User: The target is the DUF5655 domain-containing protein from Methanomethylophilus alvi.

Target sequence: DDAEEQLPQGHLSDKSDERFFTVRPKFLSLYNNLVDEILKLNSDITVTAKKVYIKFMLGKKYLFTIDCNNSEIIVYLCAKPGQIEDPKKILKDVSATGHHGLGDLRFNLNDSEQIPLICEFVNQVINL

Starting binder: MTIREKLDKIFDLLMEFWEEQNGKPANFKAYLKDKIKGMSDYDVAEVIYDALEDLGEPNEEKKEEVDELKELLKNGKYKELIKVLREAIQ

Co-folded model of the target and the binder:
Amino acid sequence: DDAEEQLPQGHLSDKSDERFFTVRPKFLSLYNNLVDEILKLNSDITVTAKKVYIKFMLGKKYLFTIDCNNSEIIVYLCAKPGQIEDPKKILKDVSATGHHGLGDLRFNLNDSEQIPLICEFVNQVINL
Amino acid sequence: MTIREKLDKIFDLLMEFWEEQNGKPANFKAYLKDKIKGMSDYDVAEVIYDALEDLGEPNEEKKEEVDELKELLKNGKYKELIKVLREAIQ
């Protein structure tokens, strides 16, 4: 262990949300529409791309994270089951299963018409 | 141990530390473990760094401890990082 074992000089992360969608460009427009509407809820919401997900926060509060598969953008709301009013039972409780994101309630986004409903759920997370 | 073996050990210890500090369900550990299986050593280190940031960002009282861990990772002090994480877990 005497040798210093370093990552290459330079940047541990030079990440952007555009890079996140390079593999699946068909979701970039839907993602941008989502971001536009989320920021209208509160302009202080910050968006941070991580290596394997995109994180949305208000100050120190985790709101939701995003992953993407071949079929949809996957939204993981950072709330516990029962904390979000969801009478149509749209959100899936993923607290006990492996998944790619921070948050216990999953929403599958594949259509811009779904964005108002996501915004309603995110508003509830903001007010927790 | 190879670099990857040290990184895998650091990942496992960090996930245990995270669960003790935040009470996160086991799916958070499975989430990150699944993501790193096909990654390069550099990408694995990046995932670990992101997890350290996520641990520290909401926890002001843990900021100094987390910053120390991040510094060790950035400087390739993997054996020291393993030792510190083991001590933190007890």

All structures and effects on binding here are computed, not measured.

Binder Tyr49, in helix 3, rests against target Leu12. Does p.Tyr49Asn make this a better binder?

Model: No, it is predicted to be worse, so the starting design stays the parent. No reliable pose emerges to show new contacts. Asparagine is a poor helix former and may unsettle helix 3.

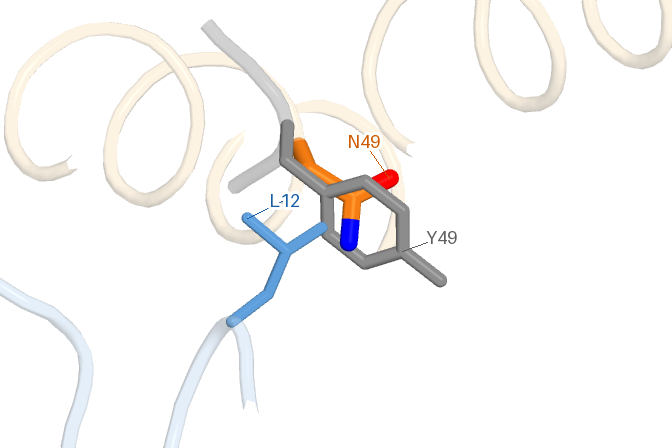
p.Tyr49Asn overlaid on the parent's pose near target Leu12, with the old side chain gray, the new orange and the target blue. Throughout, dashed lines are the polar contacts of just the one model drawn; a bond that most other predictions lack is treated as absent in the text.

User: Binder Phe28 grazes target Leu102, Tyr42 touches target Leu7, Pro8, His11 and Leu12, and Pro58 meets target Tyr62; Lys33 has no steady partner. Should p.Phe28Met/p.Lys33Glu/p.Tyr42Glu/p.Pro58Ile be avoided?

Model: No, it boosts predicted binding and becomes the parent. Met28 brushes target Gly98 and His99, Glu33 stays free, Glu42 keeps target Leu7 and Pro8, and Ile58 keeps target Tyr62. Isoleucine may suit that ring and its own helix better, but no swap is isolated.

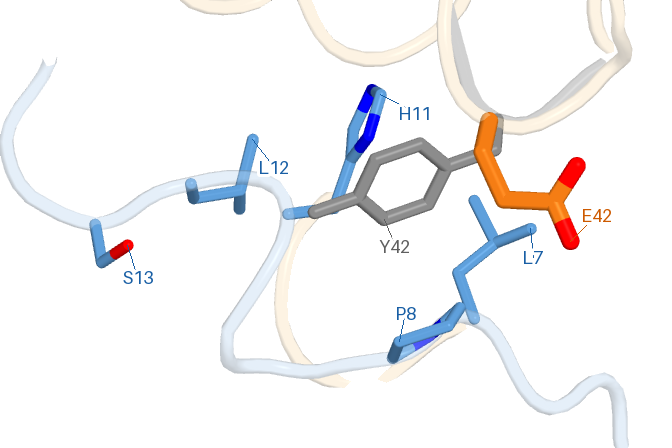
p.Tyr42Glu beside target Leu7, Pro8, His11 and Leu12.

User: Binder Lys6 pairs with target Glu5, and Ile58 leans on target Tyr62. Does p.Lys6Gln/p.Ile58Pro help or hurt?

Model: It hurts in the prediction, leaving the pose uncertain. Either the missing charge or the restored proline could be responsible.

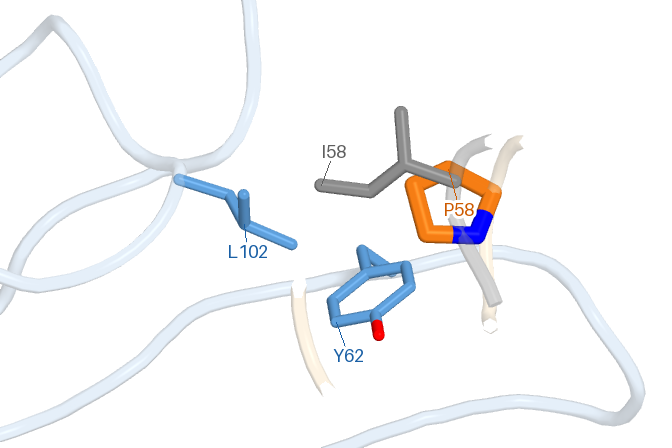
p.Ile58Pro overlaid on the parent's pose near target Tyr62 and Leu102.

User: Binder Val47 touches target Lys51, and Glu60 pairs with target Lys60. Does p.Val47Leu/p.Glu60Asp improve the binder?

Model: No, it is modelled as worse, with no dependable pose. Leucine may crowd its site, or the shorter aspartate may not reach its partner.

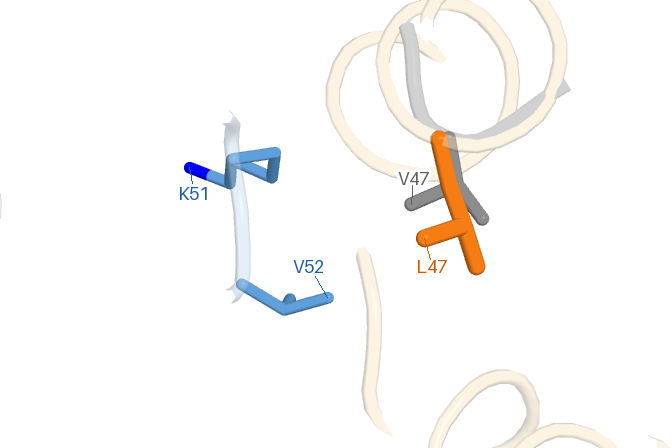
p.Val47Leu beside target Lys51 and Val52.

User: In helix 3, Glu53 forms a salt bridge with target Lys50, while Glu57 engages target Lys55 and Tyr62. Should p.Glu53Gln/p.Glu57Asp be avoided?

Model: Yes, predicted binding drops, and the placement is unclear. One swap removes a charge and the other shortens an acid, so either could weaken the pairing with these lysines.

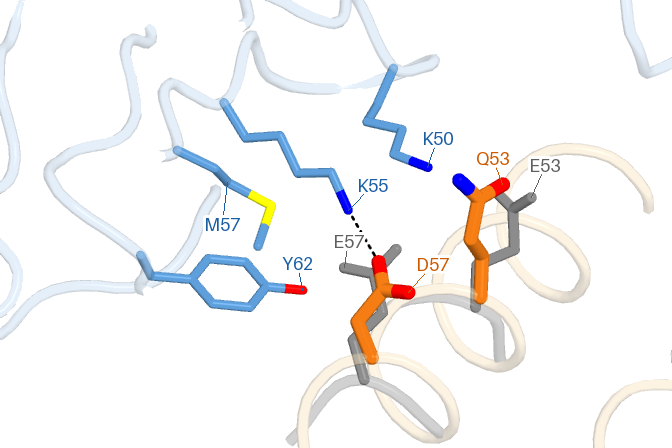
p.Glu53Gln/p.Glu57Asp near target Lys50, Lys55 and Tyr62.

User: Binder Met39, in a loop, lies against target Lys51, and Tyr49 against target Leu12. Does p.Met39Gln/p.Tyr49Leu help or hurt?

Model: Neither, as computed, so the parent stays. Gln39 loses its contact, while Leu49 still meets target Leu12. Neither original side chain seems essential in this design.

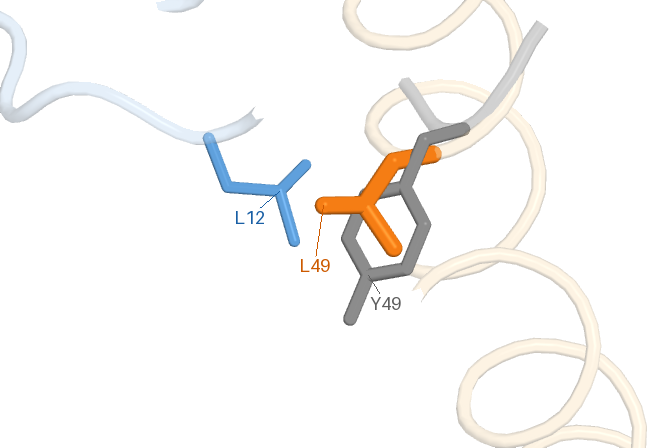
p.Tyr49Leu beside target Leu12.

User: Binder Asp54 bonds with target Lys50, Lys55 and Tyr53. Binder Leu32 grazes target His100, Ala45 skims target Leu7 and Leu12, and Lys74 touches that same Leu12. Does p.Leu32Glu/p.Ala45Tyr/p.Asp54Asn/p.Lys74Met make a better binder?

Model: No, a far worse one is predicted, without a trustworthy pose. Tyrosine's bulk or a charge replacing leucine might disrupt the binder's packing, but the swaps cannot be separated.

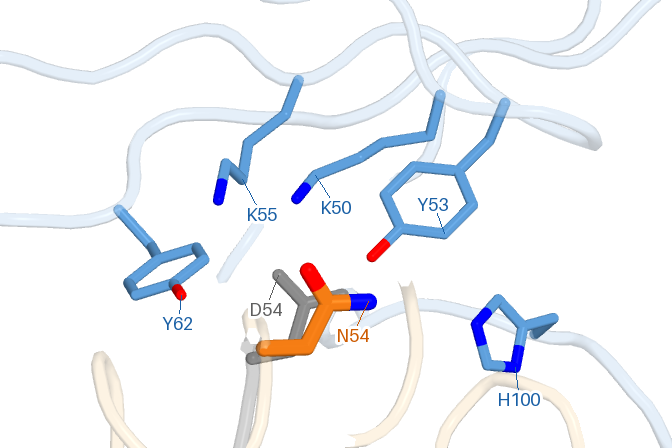
p.Asp54Asn overlaid on the parent's pose near target Lys50, Tyr53 and Lys55.

User: Binder Ala26 skims target Ser95, and Tyr31 meets target Asp67 and Gly98 through His100. Binder Glu46 pairs with target Lys15 and Arg19, and Glu53 with target Lys50. Should p.Ala26Trp/p.Tyr31Leu/p.Glu46Tyr/p.Glu53Gln be avoided?

Model: Yes, expected binding falls sharply, and no clear pose remains. Removing two acids that face positive residues is one plausible cause.

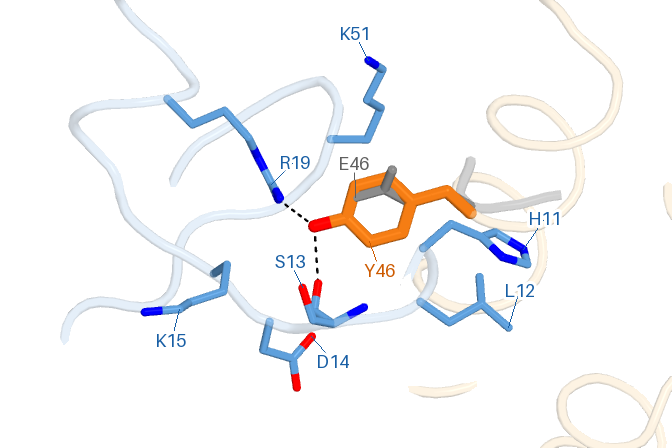
p.Glu46Tyr near target Leu12, Lys15, Arg19 and Lys51.

User: Binder Asp54 has salt bridges to target Lys50 and Lys55 and a hydrogen bond to target Tyr53. Does p.Asp54Met help or hurt?

Model: It helps predicted binding and is carried forward. Met54 nestles among target Tyr53, Tyr62, His100 and Leu102, while binder Asp50 and Glu53 pick up the lysines. This largely aromatic patch probably prefers a flexible, nonpolar side chain.

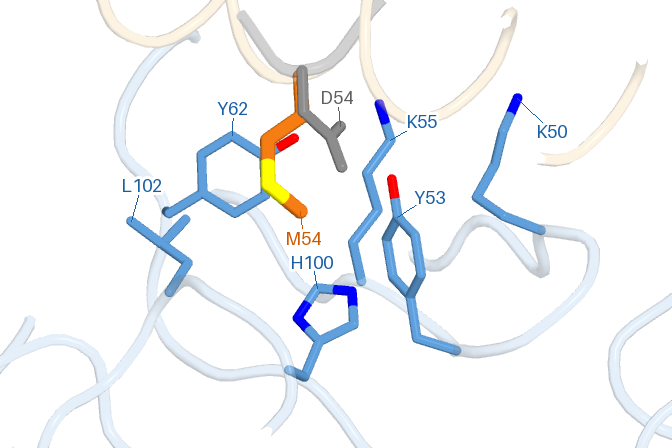
p.Asp54Met among target Tyr53, Tyr62, His100 and Leu102.

User: Binder Leu32 now grazes target Val52, and Ala51 has no steady contact. Does p.Leu32Asn/p.Ala51Tyr make a better binder?

Model: Yes, by prediction it does, giving a new parent. Both new residues hydrogen-bond to target His100, and Tyr51 also reaches target Tyr53 and the Gly101 backbone. The ring may fill a gap, though either swap could drive the gain.

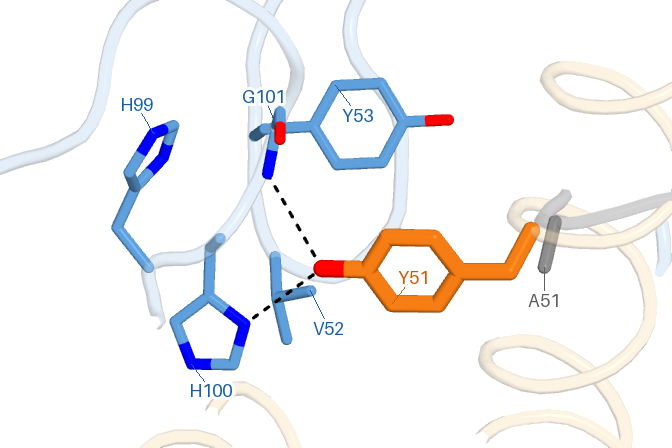
p.Ala51Tyr near target Tyr53, His100 and Gly101.

User: Binder Leu69, in helix 4, makes no lasting target contact. Should p.Leu69Phe be avoided?

Model: Yes, modelled binding drops steeply. Phe69 makes no steady contact either, but the pose shifts and binder Asp50 and Tyr51 lose contacts with target Tyr53. The larger ring may disturb how the helices fit together.

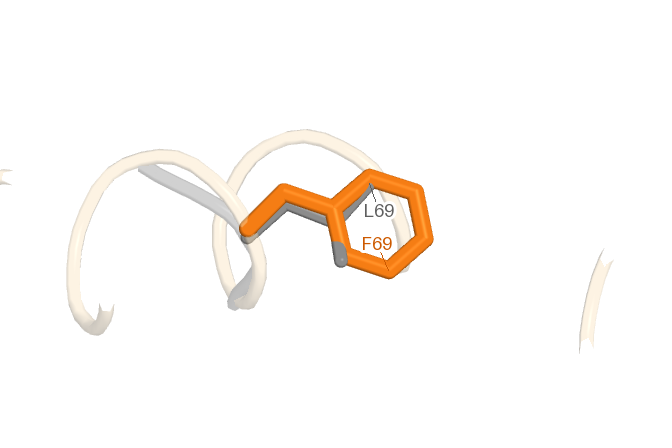
p.Leu69Phe with the parent overlaid on the new pose and no target residue close enough to draw.

User: Binder Met15 has no steady partner, and Asn75 brushes target Glu4 and Gln6. Does p.Met15Asp/p.Asn75Lys help or hurt?

Model: It helps, as computed, and becomes the parent. Asp15 stays free, while Lys75 skims target Glu4, Glu5 and Gln6. Elsewhere, binder Trp18, Asn27 and Met28 gain contacts as Tyr51 loses some. Charge attraction may contribute, but the cause is unclear.

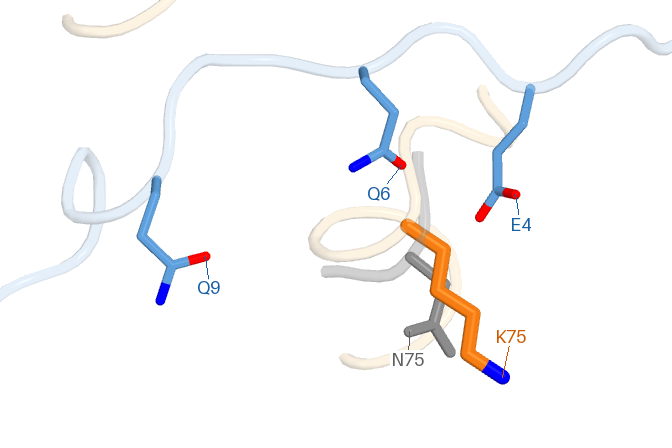
p.Asn75Lys near target Glu4, Gln6 and Gln9.

User: Binder Glu57 pairs with target Lys55 and hydrogen-bonds to target Tyr62. Does p.Glu57Lys improve the binder?

Model: No, it is predicted to be much worse, with no settled pose. Reversing the charge probably turns attraction to target Lys55 into repulsion.

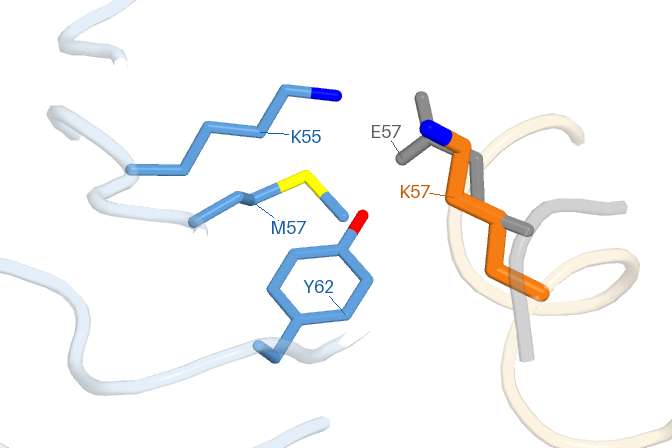
p.Glu57Lys near target Lys55, Met57 and Tyr62.

User: Binder Met39 still rests on target Lys51. Should p.Met39His be avoided?

Model: Yes, computed binding falls a long way. His39 loses that contact, and binder Trp18, Asn27 and Met28 lose packing too. The design with Gln39 tolerated losing the same lysine contact, so histidine's rigid ring may be the trouble, though the parents differ.

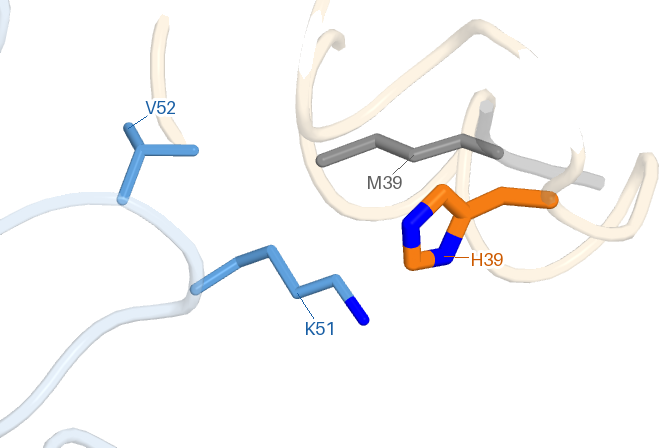
p.Met39His beside target Lys51 and Val52.

User: Binder Tyr31, in helix 2, hydrogen-bonds to target Asp67 and Tyr76 and touches target His99 and His100. Does p.Tyr31Gln help or hurt?

Model: Neither in the prediction, so the parent keeps tyrosine. Gln31 retains both histidines and bonds to the backbone of target His100, while binder Tyr51 gains packing. These may offset the lost bonds.

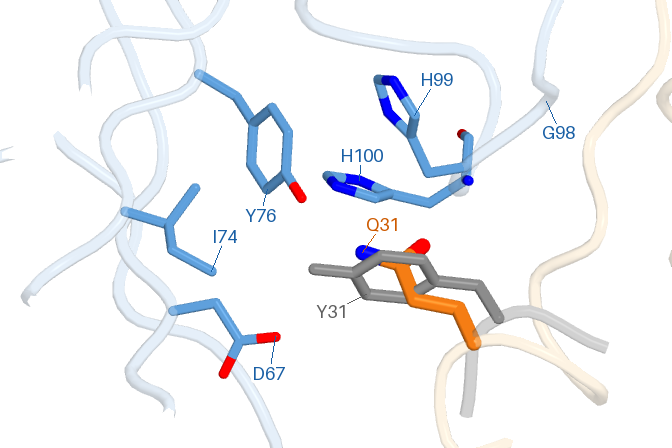
p.Tyr31Gln near target Asp67, Tyr76, His99 and His100.

User: Binder Asn32 and Lys35 touch target Val52, and Lys35 also pairs with target Asp67. Binder Ile58 meets target Tyr62, and Lys75 skims target Glu4 through Gln6. Does p.Asn32Leu/p.Lys35Leu/p.Ile58Met/p.Lys75Asn make a better binder?

Model: No, it is modelled as far worse and cannot be placed reliably. Losing the salt bridge may matter, but so may the other swaps, two of which undo earlier changes.

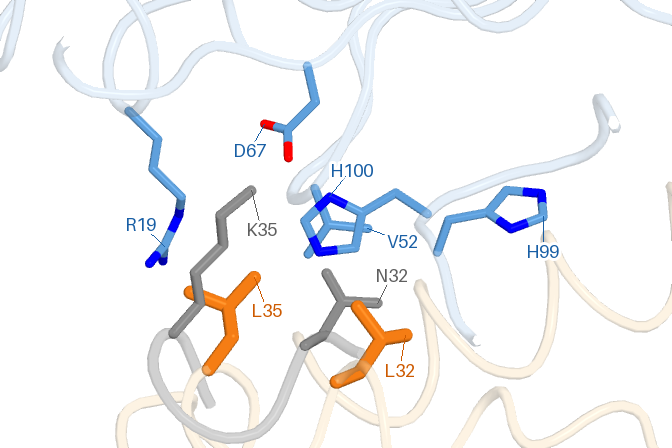
p.Asn32Leu/p.Lys35Leu near target Val52, Asp67 and His100.

User: Binder Tyr49 still lies against target Leu12. Should p.Tyr49His be avoided?

Model: No, it boosts predicted binding and is kept. His49 has no steady target contact, so touching target Leu12 seems dispensable. Binder Asn27, Met28 and Tyr51 gain contacts with target His99, Gly101 and Val52, respectively, while some others disappear. The benefit may be indirect; local contacts don't explain it.

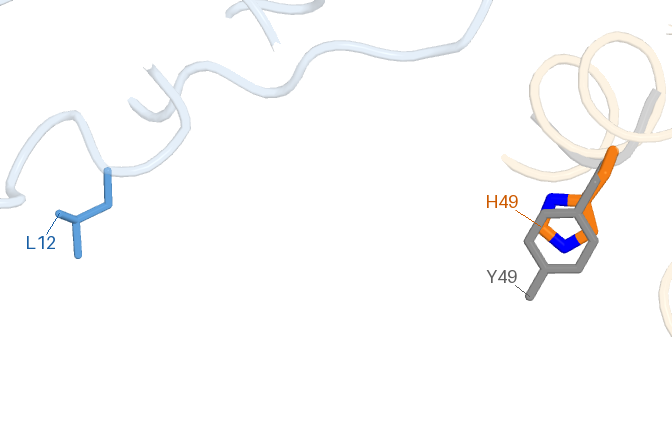
p.Tyr49His beside target Leu12.

User: Which design is best overall, and what does this target want?

Model: That last design, predicted to bind far better than the start, with a confidently modelled interface. It carries p.Met15Asp/p.Phe28Met/p.Leu32Asn/p.Lys33Glu/p.Tyr42Glu/p.Tyr49His/p.Ala51Tyr/p.Asp54Met/p.Pro58Ile/p.Asn75Lys.

Final sequence: MTIREKLDKIFDLLDEFWEEQNGKPANMKAYNEDKIKGMSDEDVAEVIHDYLEMLGEINEEKKEEVDELKELLKKGKYKELIKVLREAIQ

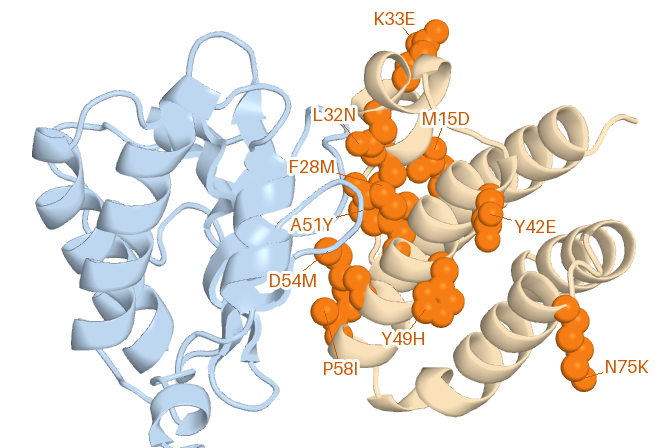
The final complex, with the target pale blue, the binder pale orange and side chains changed from the start as orange spheres.

The predictions favor a helix 3 that combines acids with nonpolar packing. Binder Asp43, Asp50, Glu53 and Glu57 pair with the patch formed by target Lys50, Lys51 and Lys55. Binder Val47, Tyr51, Met54 and Ile58 cover target Val52, Tyr53, Tyr62 and Leu102. From helix 2, Met28 meets target His100 and Gly101, while Tyr31 and Lys35 give target Asp67 a hydrogen bond and a positive partner; glutamine also serves at 31. Only Met54 and His49 show gains as single swaps.

The predictions disfavor lysine at binder position 57, histidine at 39, asparagine at 49 and phenylalanine at 69, even though that last position makes no steady contact with the target.